# Editing a minibinder against ornithine carbamoyltransferase

The target was ornithine carbamoyltransferase.

Target sequence: MKRDFLQITDFSRDELFALFALCAELKAKTKARQQHHLLKGQTLAMLFQKPSTRTRVSFEVGMYQLGGHALYLSPAEIGLGSRESVADVARVLSRFNDGIMARVFGHAIVEELAETASVPVINGLSDLTHPCQVLGDLFTACEHKGRYENFKVAYIGDGNNVTNSWMNLAALLHLDLRIACPPGYEPNMNLLEKAKAAKKSDISIYHDPFAAIRDADIVYTDVWASMGQEDEAAARKKIFAPYQVNKKLLTAAANDCIVEHCLPAHRGDEITDEVIDGAHSVVFDQAENRLHIQKAILVTLMR

Starting binder: QRRRLRLEFFEEAAENFPNMLLDYRRNPGSFTDPGISRFLRRFLKNFRSEDELREYYREFRRDLRREFR

A model of the two together, with the target as the first chain:
Amino acid sequence: MKRDFLQITDFSRDELFALFALCAELKAKTKARQQHHLLKGQTLAMLFQKPSTRTRVSFEVGMYQLGGHALYLSPAEIGLGSRESVADVARVLSRFNDGIMARVFGHAIVEELAETASVPVINGLSDLTHPCQVLGDLFTACEHKGRYENFKVAYIGDGNNVTNSWMNLAALLHLDLRIACPPGYEPNMNLLEKAKAAKKSDISIYHDPFAAIRDADIVYTDVWASMGQEDEAAARKKIFAPYQVNKKLLTAAANDCIVEHCLPAHRGDEITDEVIDGAHSVVFDQAENRLHIQKAILVTLMR
Amino acid sequence: QRRRLRLEFFEEAAENFPNMLLDYRRNPGSFTDPGISRFLRRFLKNFRSEDELREYYREFRRDLRREFR
């Protein structure tokens, strides 16, 4: 029986901690140049509706380091849902490969892939959630703080798929999650209600970023206009201007806070050069940990 | 068969990580990457002794087994 990974809540709390233990082991082996071919001879099909260099490179390098091979299927080559149905693509690729990773617009597409494929399906990103990113971001926080939960997390910005993934984490782990966003830019309300109903975390919406960031251990931000919102970018700059992570705002966070951003950053918009290049920033540790957490996910699902 | 193998792998990971923490405690110089060294050093602070670390991960492995019943 195969398991898929479409969102963080597909794993239990204890399964996440075991995944992080594996991530730590794989990272240590990679840094020590020790071979770890846990997926020797296996293949991963990588389906993209929109190109992404970081997603492609991290999964491709990850499969190589695990002793397997990744196959890039560009938007032009695959055409999911146009002339070839999502289900037929899933069935054929299951016959050729040991796993499928998909980066899609609509979350329903990765759900259909998972339902019809006979091999594990990994959500590389969808409009609803970005699970690999946020797991890697929590792993990075653990590297700096020595624990996986009991964080005061201030997410400052747009209620997007990254925010939704932090709410999924808050449904499994104990967090104090504070989301500061302009009125009308809140995260997915169904996911918020589910996360609150799990009774694991305190989750609060703020419209004042100074109130949200108070004593935060983790200060997280992202672009103000996500993929598919490019037409709105100018209007969003005006609306989100009070939500910039800058040195003044950061003074209200904990003295030892870390600052996270999933990159690429629009420097001068959601985050200033001074902060992203500053002593609290862990954005490049975060970027590296995409590789390590994704390798742990691949091993967990495909081996 | 795949479910059994996946459970065993989670249990193996939960055994390997505490061994890595103990290796660091015994010889910190064997981990030359600054990020890994910082991580292991800070994570070890959660445990007063080797016995406490082993008991924590023994209980964690038992919890994993209960989830697959």

All structures and outcomes here came from computational prediction, not from measurement.

## P18E

With P18E adopted, the binder was predicted to hold the target far more tightly. Neither residue at this helix 1 position made steady contact with the target, so direct contacts did not explain the gain. Proline lacks the backbone NH that helices use for hydrogen bonding, and removing it plausibly steadied the helix. This variant became the running best.

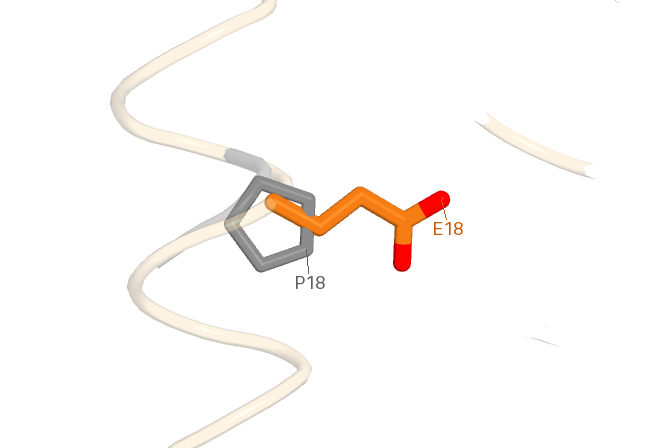
Binder edit P18E, with the old side chain gray and the new one orange; target residues, blue in close-ups, were too distant to draw. These views use one predicted model apiece and draw its polar contacts as dashes; the description keeps to bonds found in a majority of the models.

## A14E and F60L

With A14E and F60L installed, the variant was modelled as a roughly equivalent binder. Binder A14 had grazed target A21, whereas E14 rested against target A18. Binder F60 had covered target D14, F17 and A18, while the smaller leucine only brushed F17. The edits may have offset each other or simply mattered little, and neither was kept.

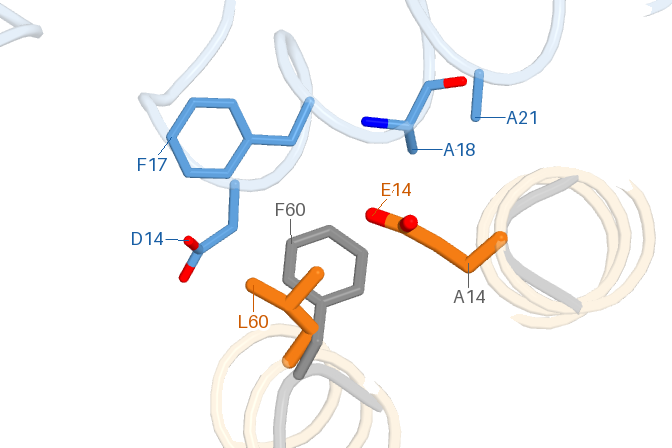
F60L and A14E beside target D14, F17, A18 and A21.

## F43S

As a result of F43S, predicted affinity fell sharply. In helix 2, binder F43 had lain against target Y148, but serine only just reached target G146. This lone edit suggested that the patch needed a large hydrophobic side chain, and F43 stayed.

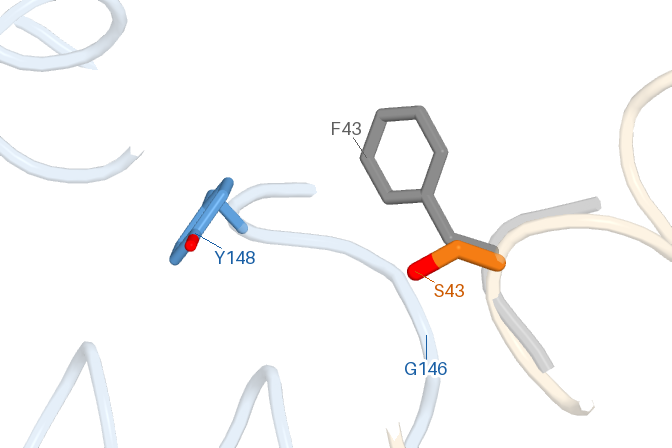
F43S beside target G146 and Y148.

## G35S and F68Y

With G35S and F68Y adopted, the target was expected to be held more tightly. Binder Y68 kept phenylalanine's packing against target E15 and added a hydrogen bond to it, as a hydroxyl can with a carboxylate. Binder S35 lightly touched target K27 and K31, where glycine had made no lasting contact, and may also have stiffened helix 2. Either edit could have helped, and both entered the running best.

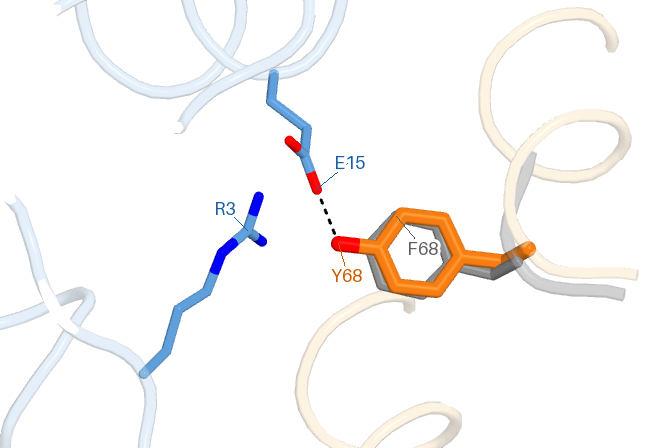
F68Y beside target R3 and E15.

## R6K, R42F, E67A and Y68L

With R6K, R42F, E67A and Y68L installed, the variant was predicted to be a far inferior binder and was dropped. It could not be placed reliably on the target, leaving its contacts unknown. Binder R6 had leaned on target R3, while binder R42, E67 and Y68 had hydrogen-bonded to the target's H144 backbone, S12 and E15, respectively. Their three nonpolar replacements could not form such side-chain bonds, a possible cause.

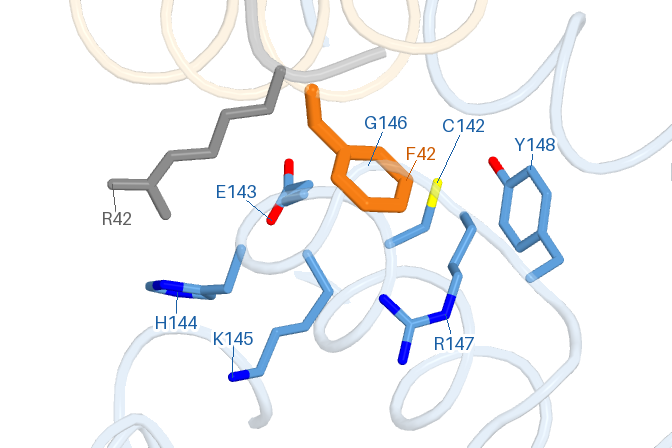
R42F, overlaid on the earlier pose, near target H144, K145 and G146.

## F10M, D33R, S35A and R38Q

As a result of F10M, D33R, S35A and R38Q, computed affinity dropped steeply, and the running best stood. No dependable arrangement emerged. The edits removed the binder's F10 ring from target F11, E15, A18 and T300, its S35 hydroxyl from near target K27, and its R38 salt bridge to target D285. Binder D33 had touched target K31, which arginine might have repelled. No single edit could be blamed.

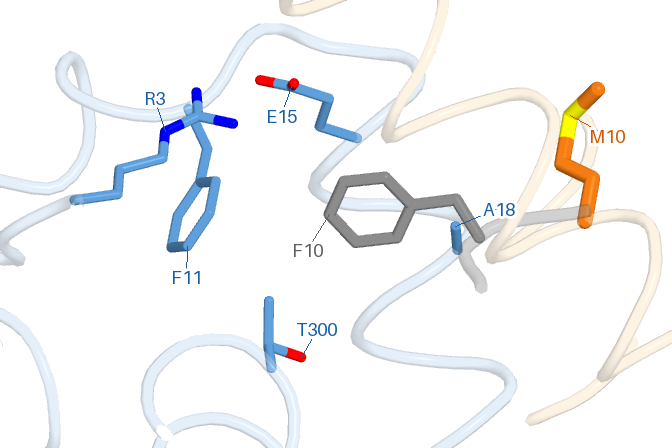
F10M, overlaid on the earlier pose, near target F11, E15, A18 and T300.

## E15Q, F39L, F60L and E67R

With binder edits E15Q, F39L, F60L and E67R adopted, the predicted hold on the target was about equally tight. Binder position 15 had no steady contact either way. Binder R67 replaced a like-charge pairing with a salt bridge to target E15, but lost the hydrogen bond to target S12. The leucines kept most of the old packing, though binder L39 lost target A24 and binder L60 lost target A18. Gains and losses may have cancelled, and nothing was carried forward.

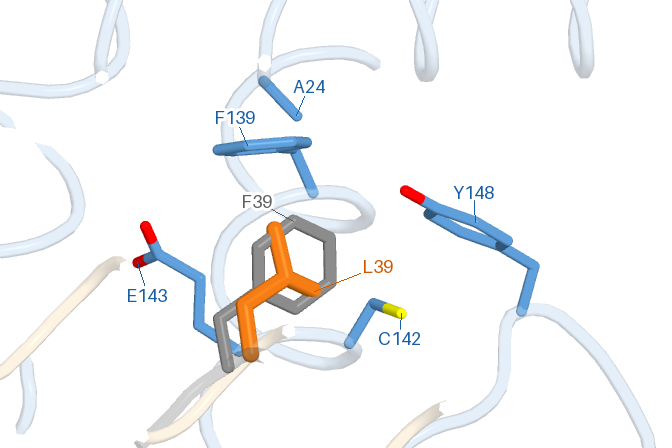
F39L beside target A24, F139, C142 and E143.

## N16K and I36W

With N16K and I36W installed, the variant was modelled as a much poorer binder and was set aside. Its placement was uncertain. Binder N16 had hydrogen-bonded to target E25, and binder I36 had fitted against target K27 and A28. Lysine could in principle pair with that glutamate, so tryptophan's bulk was a reasonable but unproven suspect.

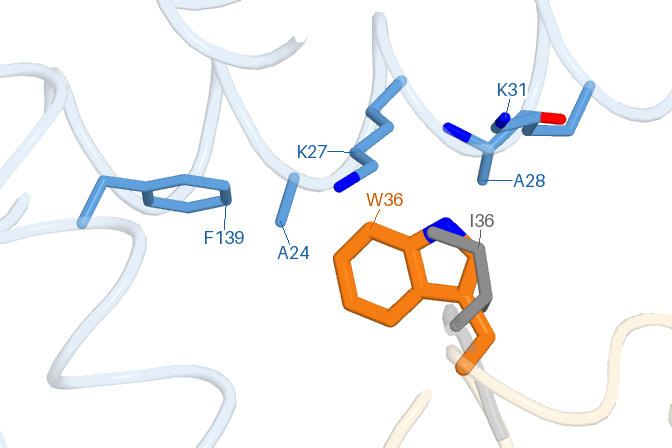
I36W beside target A24, K27, A28 and K31.

## R2M, I36Q, F39H and N46S

As a result of R2M, I36Q, F39H and N46S, predicted affinity decreased greatly, and the edits were discarded. There was no trustworthy complex to inspect. Binder R2 had only skimmed target M1, while binder N46 had hydrogen-bonded to the target's G146 backbone. Binder I36 and F39 had supplied hydrophobic packing around target A28 and F139, and making both more polar may have undermined helix 2's grip.

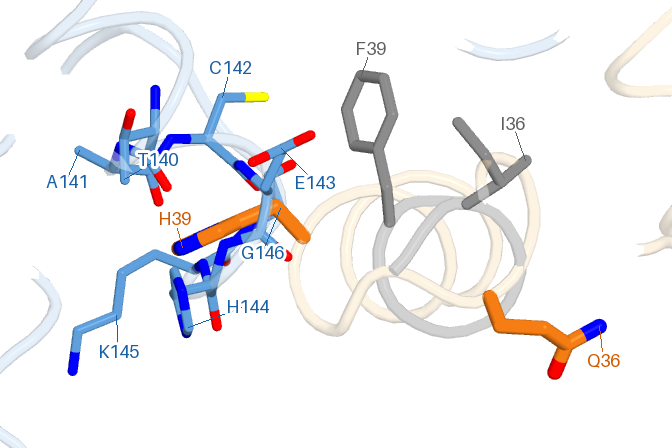
F39H and I36Q, overlaid on the earlier pose, near target C142, E143 and H144.

## F9N, N16L, F39E and L64R

With F9N, N16L, F39E and L64R adopted, the target was expected to be held far more weakly. The binding geometry was unresolved. Binder F9 had nestled against target L22, V299, T300 and R303, a largely nonpolar surface that probably suited asparagine poorly. F39E risked repulsion from target E143, N16L removed the amide bonded to target E25, and L64R replaced a leucine resting on target D14. None was retained.

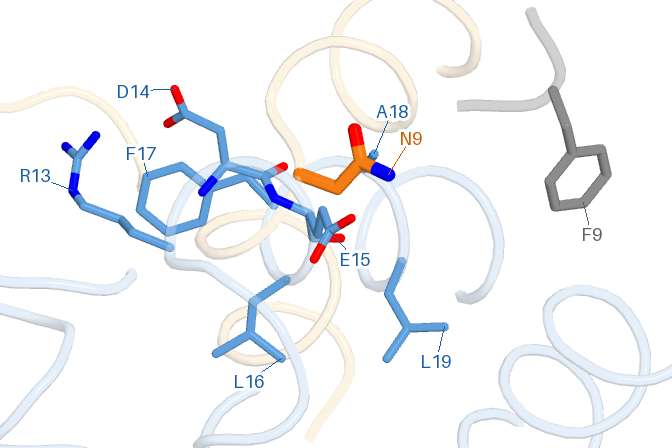
F9N, overlaid on the earlier pose, near target D14, E15 and A18.

## F9I, T32R, F39L and D63S

With F9I, T32R, F39L and D63S installed, the variant was predicted to be a superior binder and became the running best. Binder D63 had sat near the likewise negative target D14, whereas S63 hydrogen-bonded to it. Binder I9 kept only target R303, binder L39 retained target F139, C142 and E143, and binder loop position 32 still made no stable contact. Elsewhere, binder S35 gained a hydrogen bond to target K27. Relief of repulsion was an attractive explanation, but D63S was never tested alone.

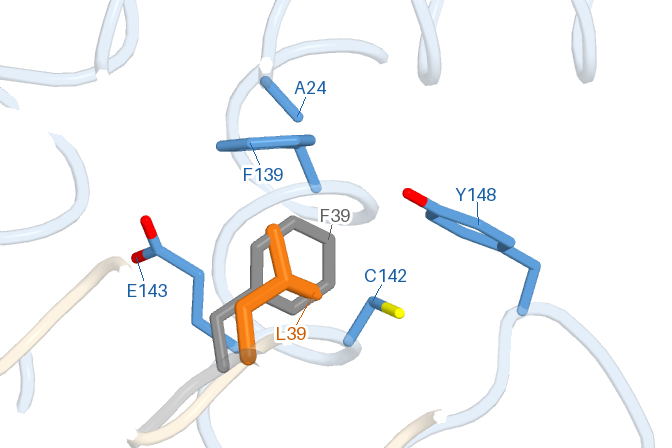
F39L among target A24, F139, C142, E143 and Y148.

## R38Q

After R38Q, computed affinity held about steady. In the running best, binder R38 lay against target E143 and H144, no longer bridging to D285. Glutamine kept the E143 contact and hydrogen-bonded to its backbone, so the positive charge appeared dispensable here. The edit was not kept.

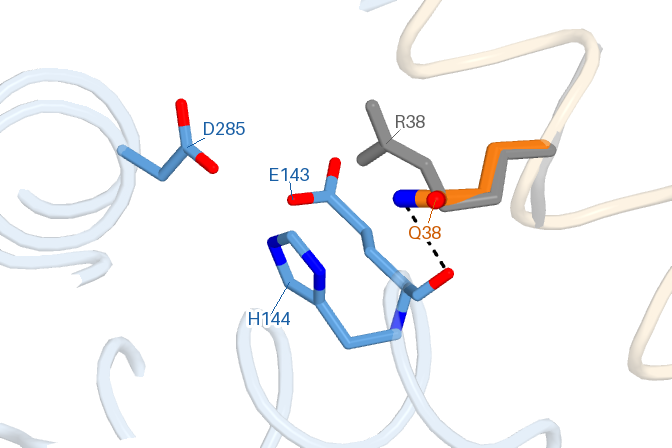
R38Q beside target E143, H144 and D285.

## F60L

With F60L adopted alone, the target was predicted to be held about as tightly. Binder L60 still touched target D14 and F17 but lost A18, suggesting that an aromatic ring was unnecessary. The running best kept F60.

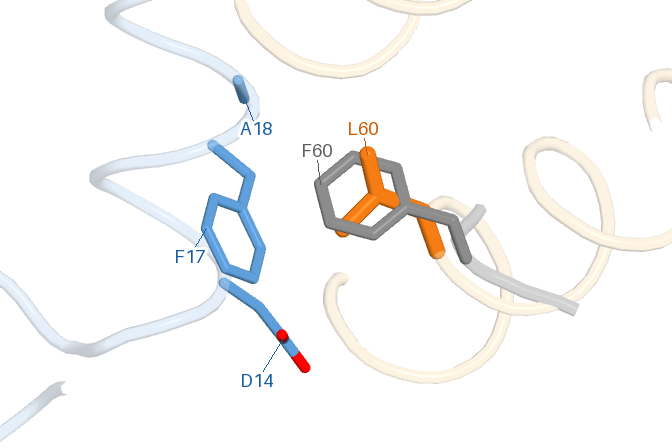
F60L beside target D14, F17 and A18.

## R2F, L5Y, I36Y and R38L

With R2F, L5Y, I36Y and R38L installed, the variant was modelled as a far weaker binder and was rejected. R2F traded a hydrogen bond to the target's L301 backbone for packing against its M1 and K2. Binder Y5 met target R303 more fully than leucine had, while binder L38 only grazed target E143. I36Y shifted packing from target K27 and A28 to A24 and A28, and binder S35 lost its bond to K27. The added aromatic contacts apparently did not repay these losses.

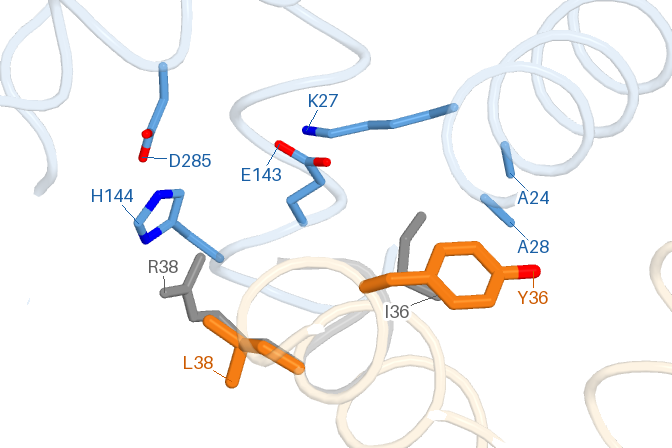
I36Y and R38L beside target A24, K27, A28, E143 and H144.

## P18E, G35S, F68Y, F9I, T32R, F39L and D63S together

The overall best carried these seven edits and was predicted to bind far better than the starting design.

Final binder: QRRRLRLEIFEEAAENFENMLLDYRRNPGSFRDPSISRLLRRFLKNFRSEDELREYYREFRRSLRREYR

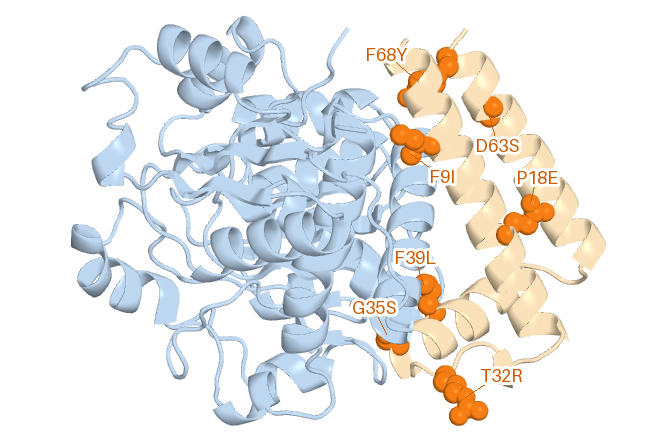
The final complex, with the target pale blue, the binder pale orange and the changed side chains as orange spheres.

The predictions favored hydrophobic packing from binder helix 2: a large ring at 43 against target Y148, leucine or phenylalanine at 39 against target F139 and C142, and isoleucine at 36. In helix 1, binder F10, A13 and F17 covered target A18, A21, L22 and A24, and glutamate was strongly preferred to proline at binder position 18. Binder position 60 accepted leucine or phenylalanine, and 38 accepted arginine or glutamine.

Around that core, the favored design used hydrogen-bonding side chains: binder N16 to target E25, S35 to target K27, R42 and N46 to the target backbone, S63 to target D14, and Y68 to target E15.

The clearest things to avoid were proline at binder position 18 and serine at 43. Evidence from combined edits, and therefore less certain, also argued against bulky aromatics at 36, polar residues at 9, 36 and 39, an acid at 63, and stripping out several hydrogen bonds at once.